# Fitting a nanobody to the helical face of Soj

The target is Soj, a sporulation initiation inhibitor protein from Selenomonadaceae; the sequence below may be one domain of it. Soj belongs to the ParA family of ATPases, best known for helping bacteria segregate their chromosomes.

Target sequence: MSTKIYAIANQKGGVGKTTTCHCLAAGLHAQGKKVLLIDLDPQSNLSVLCDAVTDAVNKDAVTMLELLSDKATFPDVIQPMEDYDIAPASMYLASIDSVLTDPIGRPFKLAEKITEANLRKKYDYIFIDCPPALGTLTSLAIVAADSVIIPAQADILSLQGVSQLYSTIQSARGHANKSLRIAGIVLTRFNARTKISREIHEMFLTAAKQMNTAVFKTQIREGTAIKETQASGENIFKAASNSNVAQDYKALTKEIFFPKEA

The binder is a nanobody, a single antibody domain that reaches its target mainly through three loops, CDR1, CDR2 and CDR3.

Starting binder sequence: DVQLVESGGGLVQPGGSLRLSCAASGDISSFSLLGWYRQAPGKQRELVATILSNGFTFYADSVKGRFTISRDNAKNTVYLQMNSLRPEDTAVYYCNAMIQSASGETSKYWGQGTLVTVSS

Backbone model:
Amino acid sequence: MSTKIYAIANQKGGVGKTTTCHCLAAGLHAQGKKVLLIDLDPQSNLSVLCDAVTDAVNKDAVTMLELLSDKATFPDVIQPMEDYDIAPASMYLASIDSVLTDPIGRPFKLAEKITEANLRKKYDYIFIDCPPALGTLTSLAIVAADSVIIPAQADILSLQGVSQLYSTIQSARGHANKSLRIAGIVLTRFNARTKISREIHEMFLTAAKQMNTAVFKTQIREGTAIKETQASGENIFKAASNSNVAQDYKALTKEIFFPKEA
Amino acid sequence: DVQLVESGGGLVQPGGSLRLSCAASGDISSFSLLGWYRQAPGKQRELVATILSNGFTFYADSVKGRFTISRDNAKNTVYLQMNSLRPEDTAVYYCNAMIQSASGETSKYWGQGTLVTVSS
């Protein structure tokens, strides 16, 4: 079975991209799947959460920066972990435009590196954690990916952000990645108790249908389990196994990757 | 305080067209979104069309391809162009505006409604 590559993207920060990436990987590992995480966020939150060796910890660390600079290969970058493998970020990814000087080849660099390393025969799933921006790093991810997962909060500014990301995805489909799909929108930090939250949820459902995608039925509730995961460095299923958030990510994993047969 | 006033409703035959207008008392460029809802007799109010501040539009399935939302910031007006009207489009149509504050709170405003009757 061919590897599935997912980009986890939204132009807005704080919507749970890194947590979603980490929790879905842990959920798939619990189902016996081999997962690679690729961290393209210069803030390196996913790399830190995975306890990967980054250039902040070791100046000789080999990161996604060296890969994209043609100074390393994926076998040099990938670090094996208990629940997954990780290709860590560098803070210097913030200057990626200075590194990638070929304007025609620039958007394809990550896809080319994945092909050169034959990663589609080595993993069941690859997740790419994007920065909260619609720049070169996000373009690299969506050109390389088969599908995009969009974490979003149920508010109007988040809906506007999703519409902006949709425009970027459509441009990538037209010019660089014709098969690119949107797997769905996952509502994070969701509180269904207010009338306004339910109304905005209905707007997301309507907008998603127009974008030829859906809002996942599973919503990620607000809770402290995400902070406990970050503090411990362990996956949510170990750090907060009985939490609502852990149960929500378990259900989301099944919804996205193990849908029931009709 | 924001006031929204709809106009343009009326009686129309199936297959006909109407254009609804919604005049706002405030600067509509400051709203996070503008939209149209409708409520048929005995039914719940439902979303018809929305336009976001960045210009992105989306529509309920029942009206997509027949209705178009637009806005004119200079006139502080939002429009709903309704084409190929059907009897099931008969409803009171309400203009809606929302502002999301910097603190994340949402203020919501409604017009009084305008009746559209599509009668064979």
């Amino acid at each position: 079975m061919s590897t599935k590559i997912y980009a986890i993207a939204n132009q807005k920060g704080g919507v749970g991209k890194t947590t979603t990436c980490h929790c879905l990987a842990a959920g798939l590992h619990a189902q016996g799947k081999k997962v690679l995480l690729i961290d393209l966020d210069p803030q390196s939150n996913l790399s830190v959460l995975c306890d990967a060796v980054t250039d902040a910890v070791n100046k000789d660390a080999v990161t996604m920066l060296e890969l994209l600079s043609d100074k390393a290969t994926f076998p040099d970058v990938i670090q094996p972990m208990e629940d997954y493998d990780i290709a860590p970020a560098s803070m210097y990814l913030a200057s990626i435009d200075s590194v990638l000087t070929d304007p025609i080849g620039r958007p394809f660099k990550l896809a080319e590196k994945i092909t050169e390393a034959n990663l589609r025969k080595k993993y069941d799933y690859i997740f790419i954690d994007c920065p909260p921006a619609l720049g070169t790093l996000t373009s690299l991810a969506i050109v390389a990916a088969d599908s995009v997962i969009i974490p979003a909060q149920a508010d109007i500014l988040s809906l506007q952000g999703v519409s902006q990301l949709y425009s970027t995805i459509q441009s990538a489909r037209g010019h660089a990645n014709k098969s690119l799909r949107i797997a769905g929108i996952v509502l994070t930090r969701f509180n269904a108790r207010t009338k306004i939250s339910r109304e905005i949820h209905e707007m997301f459902l309507t907008a998603a249908k127009q974008m030829n995608t859906a809002v996942f039925k599973t919503q990620i509730r607000e809770g402290t389990a995400i902070k406990e995961t970050q503090a411990s460095g362990e996956n949510i299923f170990k750090a907060a196994s009985n939490s609502n958030v852990a149960q929500d990510y378990k259900a989301l994993t099944k919804e996205i990757f193990f849908p029931k047969e009709a | 305080d924001v006031q929204l006033v709809e106009s343009g409703g009326g009686l129309v035959q199936p297959g006909g067209s109407l254009r609804l207008s919604c005049a706002a008392s405030g600067d509509i460029s400051s709203f996070s979104l503008l939209g149209w809802y409708r409520q048929a007799p005995g039914k719940q109010r439902e979303l018809v069309a929305t336009i976001l501040s960045n210009g992105f539009t989306f529509y309920a399935d029942s009206v997509k391809g027949r209705f178009t939302i637009s806005r004119d910031n200079a006139k502080n007006t939002v429009y709903l162009q309704m084409n190929s009207l059907r009897p099931e489009d008969t409803a009171v149509y309400y203009c809606n505006a929302m502002i999301q504050s910097a603190s994340g709170e949402t203020s919501k405003y409604w017009g009084q409604g305008t009746l559209v009757t599509v009668s064979s």

Numbering runs sequentially along each chain, so it will not match standard antibody schemes. Nothing here comes from a binding experiment: the structures and the outcomes alike are computed.

## The site

The nanobody sits on a mostly helical surface of Soj. Its greasy parts come from I156, L157, L159, Y166, M203, A207 and M211. Around and between them lie polar side chains, including Q160, S163, T206 and Q210, and charged ones: D155, E199, E202 and K209.

In the starting model, CDR2 does much of the work. The binder's L52, F56 and F58 lie against the greasy patches, S53 and N54 hydrogen-bond to Q160 and S163, and the backbones of T57 and Y59 both bond to Q210. Just past that loop, D61 forms a salt bridge with the target's K209. CDR1 adds S32 and L33, while CDR3 adds M98, Q100, T106 and K108.

Each trial below changes the current lead, which at first is the starting design.

## Trial 1: S to K at position 32

S32 is in CDR1, where its small side chain rests on the target's I156. The edit replaces it with a long, positively charged lysine.

Provided K32 is present, the binder's hold on the target is predicted to loosen. The current lead stays as it was. In the model, K32 reaches both I156 and L157, but neighboring L33 loses its contact with I156. A likely reason is that lysine brings its charge to two greasy residues that cannot pair with it.

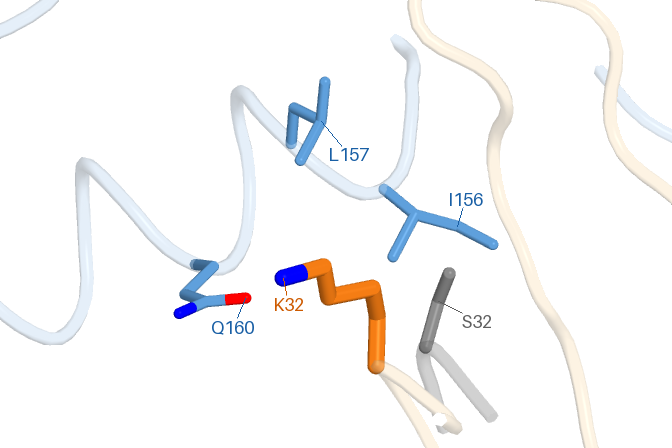
S to K at position 32, shown with target residues I156, L157 and Q160; the old side chain is gray, the new one orange and the target blue. Here and below, any dashes link polar atoms that lie close in one sampled model; the text goes by what most predictions agree on, which may be fewer bonds.

## Trial 2: F to E at position 56

F56 is in CDR2, with its aromatic ring against the target's S163, Y166 and M211. The edit puts a negatively charged glutamate there.

Next to the current lead, the E56 variant is predicted to bind the target far worse, so it is not carried forward. The model can no longer place residue 56 reliably. Glutamate has neither the ring nor the greasy surface that phenylalanine offers Y166 and M211, which probably explains much of the loss.

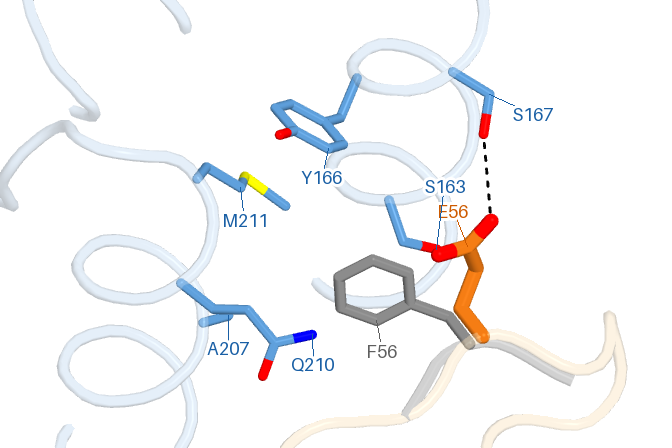
F to E at position 56, shown with target residues S163, Y166, S167, A207, Q210 and M211.

## Trial 3: L to F at position 52, N to D at position 54

Both residues are in CDR2. L52 lies against the target's L159 and Q160, and N54 hydrogen-bonds to S163. The first edit swaps one greasy side chain for a larger, aromatic one; the second turns a neutral side chain into a negatively charged one of similar size.

For this binder, the pair is predicted to hinder binding severely, and the current lead is unchanged. F52 still meets L159 and Q160, but D54 only grazes Q160, S163 and Q164, and its hydrogen bond is gone. In CDR3, Q100 also loses its packing against I156. The lost bond may matter, but the edits came together, so the damage cannot be assigned to either one.

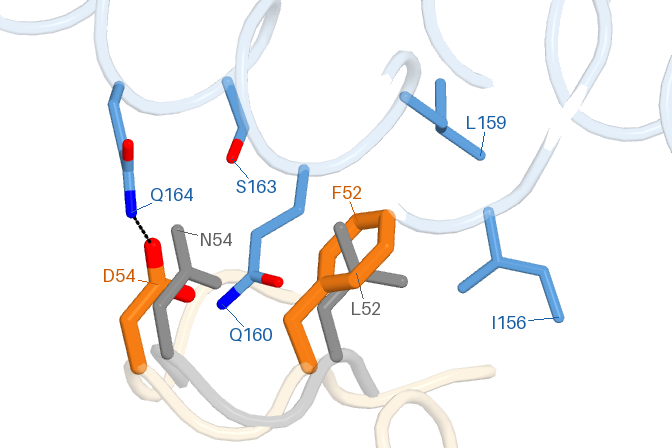
L to F at position 52 and N to D at position 54, shown with target residues I156, L159, Q160, S163 and Q164.

## Trial 4: S to F at position 53

S53, also in CDR2, hydrogen-bonds to the target's Q160. The edit trades this small polar residue for a large aromatic one.

With F53 in place, the binder's hold on the target is predicted to stay about the same, and the current lead remains. F53 lies against Q160 instead of bonding to it. Contact across the broad ring may roughly repay the lost hydrogen bond.

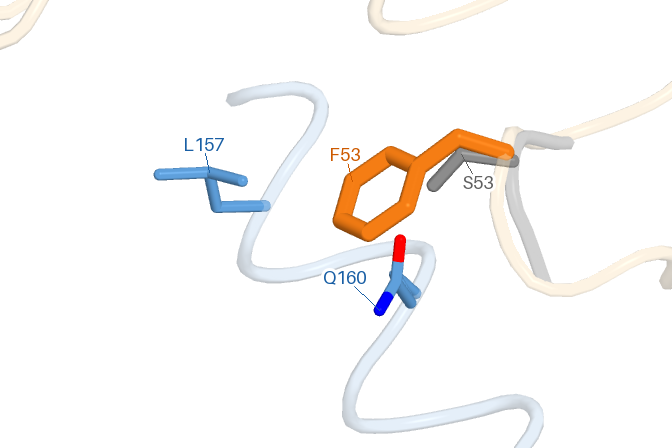
S to F at position 53, shown with target residues L157 and Q160.

## Trial 5: S to N at position 53, F to L at position 56

This trial returns to two CDR2 positions. In the current lead, S53 bonds to Q160, and F56 covers S163, Y166 and M211. Asparagine keeps position 53 polar but makes it larger; leucine keeps position 56 greasy but removes the ring.

Next to the current lead, the double variant is predicted to bind far worse, and it is dropped. Neither new side chain has a dependable position in the model. Losing the ring at position 56 is a plausible cause, but no trial tests either edit alone.

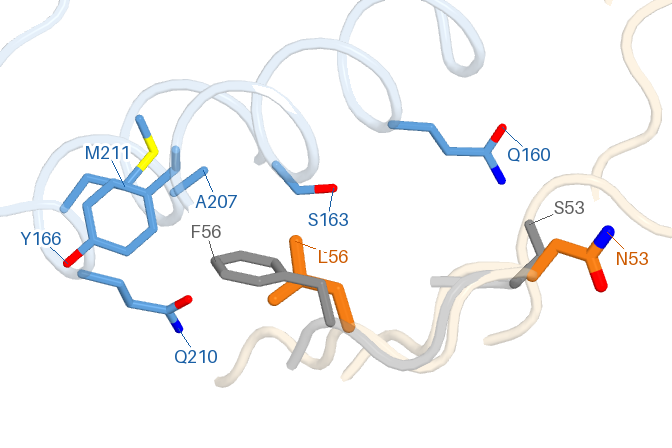
S to N at position 53 and F to L at position 56, shown with target residues Q160, S163, Y166, A207, Q210 and M211.

## Trial 6: S to Q at position 32, F to L at position 58

S32 in CDR1 touches I156. F58, near the end of CDR2, reaches L159, M203, T206 and A207. The edits place a longer, uncharged polar side chain at position 32 and a smaller, non-aromatic one at position 58.

For this binder, the pair is predicted to be close to neutral, so the current lead stays. Q32 touches I156 and L157, while L58 keeps T206 and A207 but gives up L159 and M203. Both positions remain in contact, which fits an even result, though a gain at one could be hiding a loss at the other.

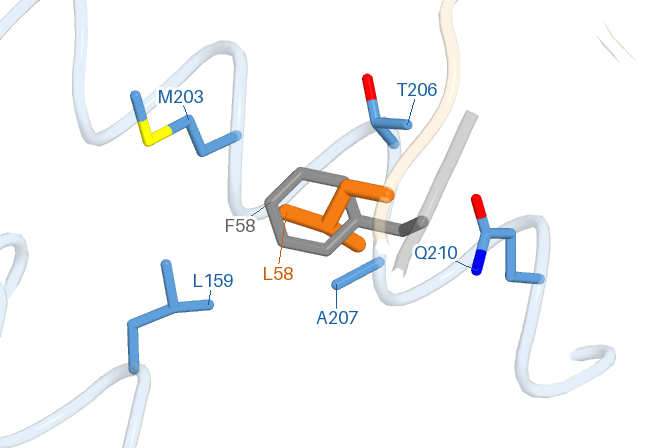
F to L at position 58, shown with target residues L159, M203, T206, A207 and Q210.

## Trial 7: T to E at position 57

T57 is in CDR2 and meets the target through its backbone, which hydrogen-bonds to Q210. The edit gives it a longer, negatively charged side chain.

Provided E57 is present, the predicted hold on the target stays about the same. The current lead is kept. The backbone bond to Q210 survives, and the new side chain makes no contact of its own. That bond does not use the side chain, which probably explains the tolerance.

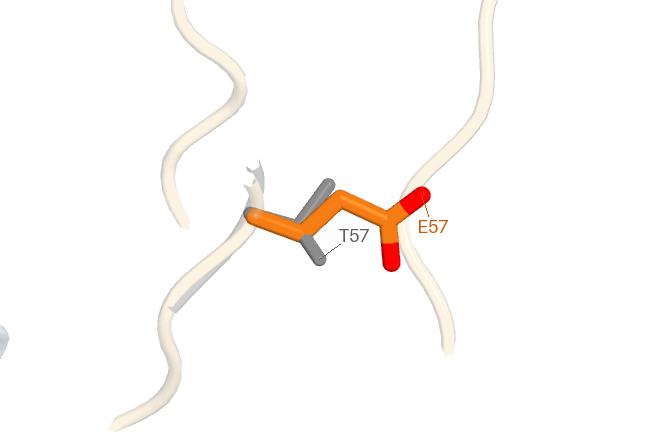
T to E at position 57, with no target residue close enough to be drawn.

## Trial 8: F to L at position 56, F to S at position 58

Here both CDR2 phenylalanines change at once. F56 covers S163, Y166 and M211; F58 covers L159, M203, T206 and A207. Leucine is smaller but still greasy, while serine is small and polar.

Next to the current lead, this variant is predicted to bind the target far worse, and it goes no further. Neither residue 56 nor residue 58 is reliably placed. Together the edits remove two aromatic rings from a largely greasy area, a likely source of the loss, but their shares cannot be separated.

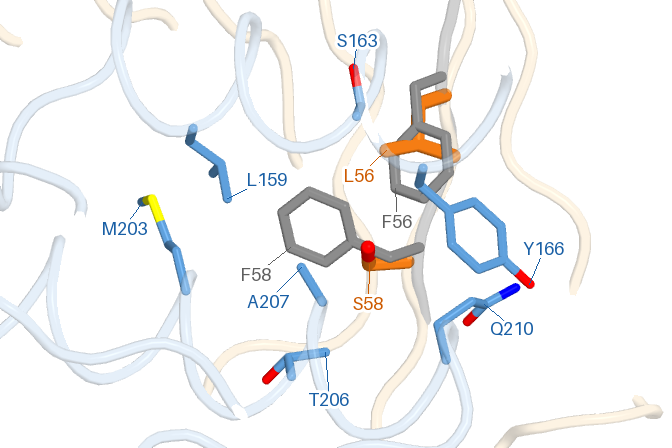
F to L at position 56 and F to S at position 58, shown with target residues L159, S163, Y166, M203, T206, A207 and Q210.

## Trial 9: L to Y at position 52

L52 in CDR2 contacts the target's L159 and Q160. Tyrosine is larger and aromatic, and it carries a polar hydroxyl group.

For this binder, the edit is predicted to hinder binding strongly, and the current lead stands. The model finds no dependable position for Y52. This was the only edit, so the loss belongs to it; tyrosine's extra size or its hydroxyl may suit the spot beside L159 poorly.

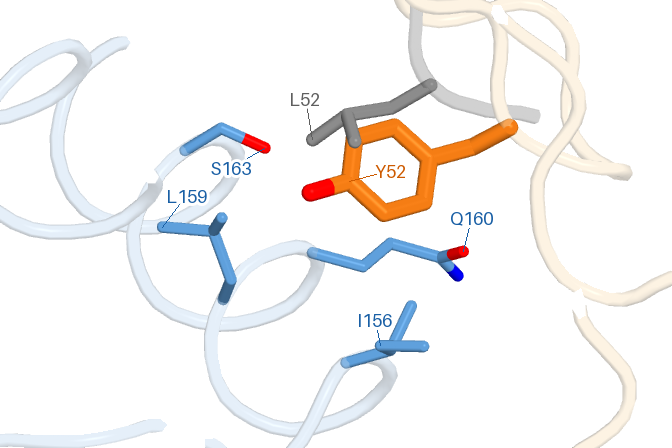
L to Y at position 52, shown with target residues I156, L159, Q160 and S163.

## Trial 10: K to G at position 108

K108 is in CDR3, in a mixed setting: it forms a salt bridge with the target's E199 but also lies near K195, which has the same charge. Glycine removes the side chain altogether.

With G108 in place, the binder's hold on the target is predicted to tighten, and this variant becomes the current lead. G108 itself only brushes I196. Elsewhere, the backbone of L47 gains a hydrogen bond to E202, L47 also packs against M203, and M98 reaches E199. Relief from K195 may contribute, but that close approach also vanished in trials 4, 6 and 7 without a gain, so the contacts do not settle the cause.

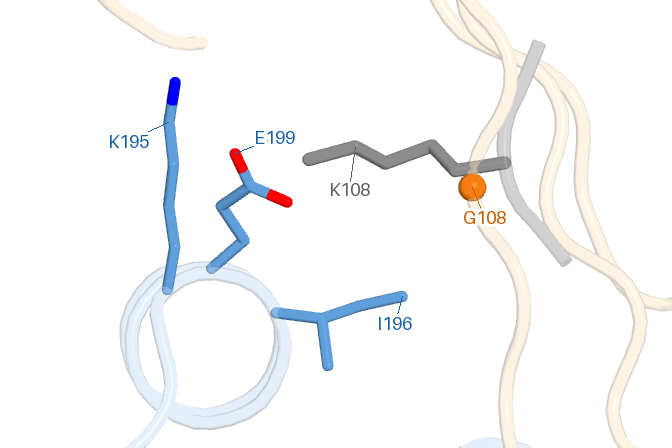
K to G at position 108, shown with target residues K195, I196 and E199.

## Trial 11: T to I at position 106

T106, also in CDR3, touches the target's I196. Isoleucine is larger and fully greasy.

Next to the current lead, the I106 variant is predicted to bind the target better, and it takes over as the current lead. I106 now meets D155, I156, I196 and I200, and nearby Q100 gains a hydrogen bond to D155. Three of the four residues it touches are isoleucines, so a greasier side chain is a natural match.

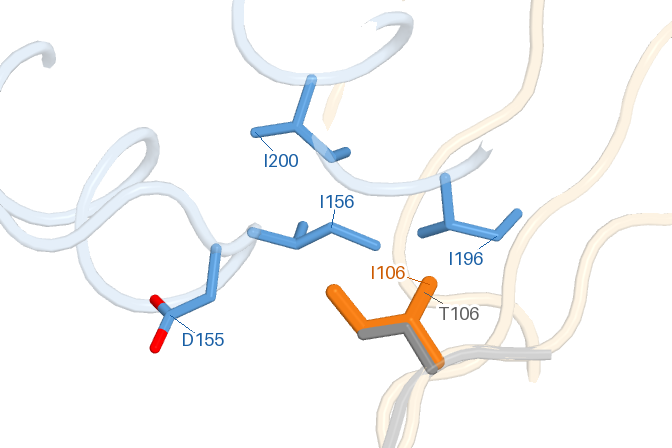
T to I at position 106, shown with target residues D155, I156, I196 and I200.

## Trial 12: S to T at position 32

In the current lead, S32 touches I156, and its backbone also hydrogen-bonds to Q160. Threonine adds a little bulk while staying polar and uncharged.

For this binder, the edit is predicted to be roughly neutral, and the current lead is retained. T32 keeps I156 but loses the backbone bond, while N54 comes to rest against Q160. The modest change in side chain, with one contact lost and another gained, fits an even result.

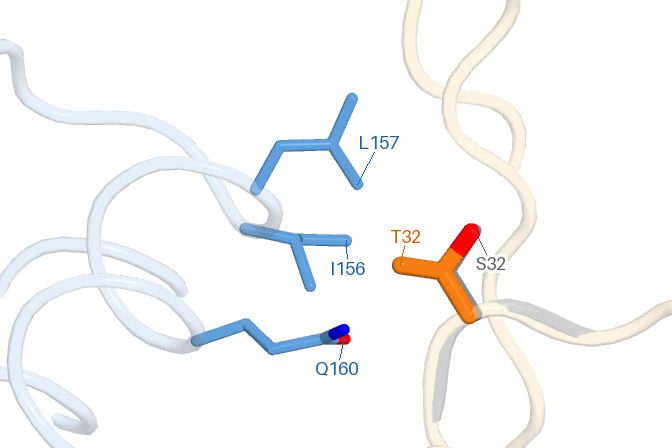
S to T at position 32, shown with target residues I156, L157 and Q160.

## Trial 13: L to A at position 33, S to T at position 107

L33 in CDR1 contacts the target's I156 and M203. S107 in CDR3 has no steady contact with the target. The edits shrink the first side chain and slightly enlarge the second.

Provided both edits are present, the binder's hold on the target is predicted to tighten, and the double variant becomes the current lead. A33 keeps I156 but loses M203, and T107 still touches nothing steadily. Framework residues Y37 and W110 now rest against E199, while S32 loses its backbone bond to Q160 and I106 its contact with I196. The smaller alanine may let its surroundings resettle, but the contacts do not prove this, and the edits were not tested apart.

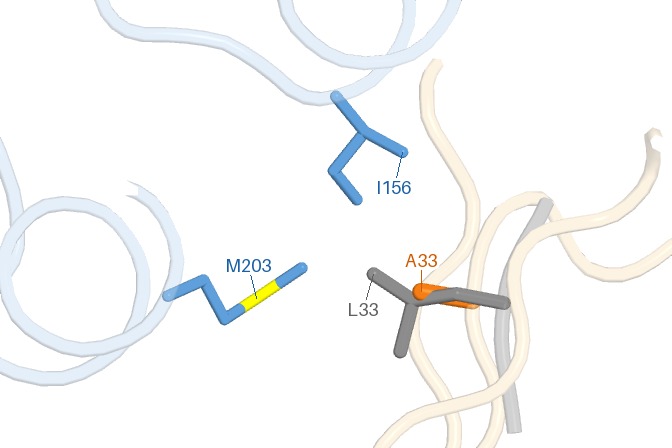
L to A at position 33, shown with target residues I156 and M203.

## Trial 14: T to V at position 50

T50 is in CDR2 and only skims the target's M203. Valine is similar in size but greasy.

Next to the current lead, the V50 variant is predicted to bind about equally well, so it is not adopted. V50 does pack against M203, but one small added contact at the edge may be too little to matter.

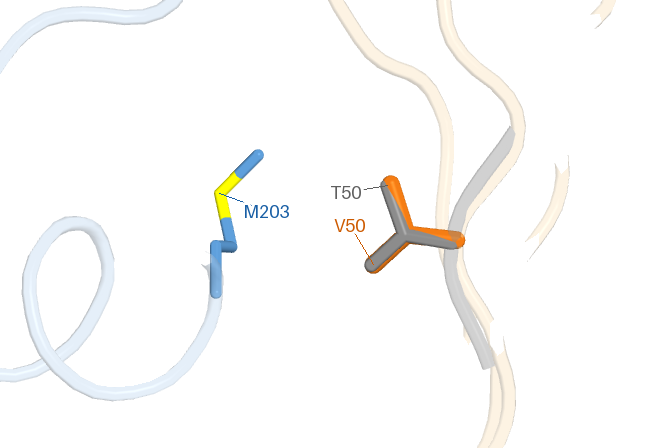
T to V at position 50, shown with target residue M203.

## The final design

The best design is the one from trial 13. It carries G108, I106, A33 and T107, and it is predicted to bind far better than the starting design.

Final binder sequence: DVQLVESGGGLVQPGGSLRLSCAASGDISSFSALGWYRQAPGKQRELVATILSNGFTFYADSVKGRFTISRDNAKNTVYLQMNSLRPEDTAVYYCNAMIQSASGEITGYWGQGTLVTVSS

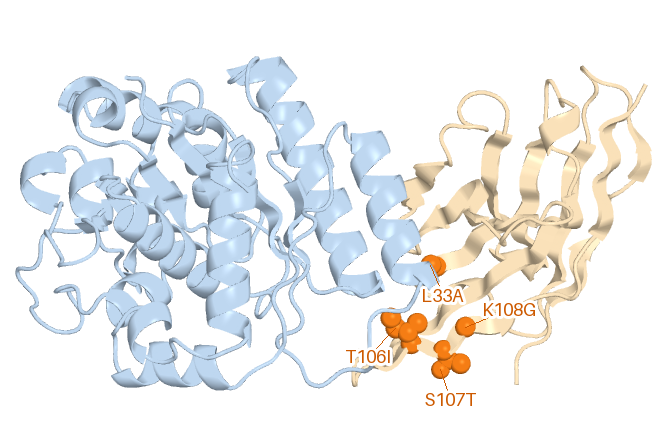
The whole final complex, with the target pale blue, the binder pale orange and the side chains that differ from the start as orange spheres.

## What this target wants from a binder

The predictions favor a greasy CDR2 centered on positions 52, 56 and 58. Position 52 suits leucine, beside L159 and Q160; tyrosine alone is very costly, and phenylalanine appears only in a failed pair. Position 56 favors phenylalanine, against S163 and M211. Glutamate fails there by itself, and leucine appears only in two failed pairs. Position 58 wants a greasy side chain: leucine was tolerated in a neutral pair, while serine was part of a poor one.

Around that core, polar groups do quieter work. N54 bonds to S163, and aspartate there is suspect but not proven harmful. Position 53 accepts serine or phenylalanine beside Q160. Position 57 holds Q210 through its backbone, so its side chain has some freedom. D61 pairs with K209, a sensible match of opposite charges that no trial tested.

In CDR3, the predictions favor a greasy isoleucine at position 106, near I156 and I200, and glycine rather than lysine at position 108. Q100 remains a useful polar anchor to D155 and to the backbone of I156 and L157. In CDR1, position 32 does best with a small, uncharged residue beside I156, and lysine is best avoided. Alanine at position 33 looks promising, though its benefit is not separated from that of threonine at position 107.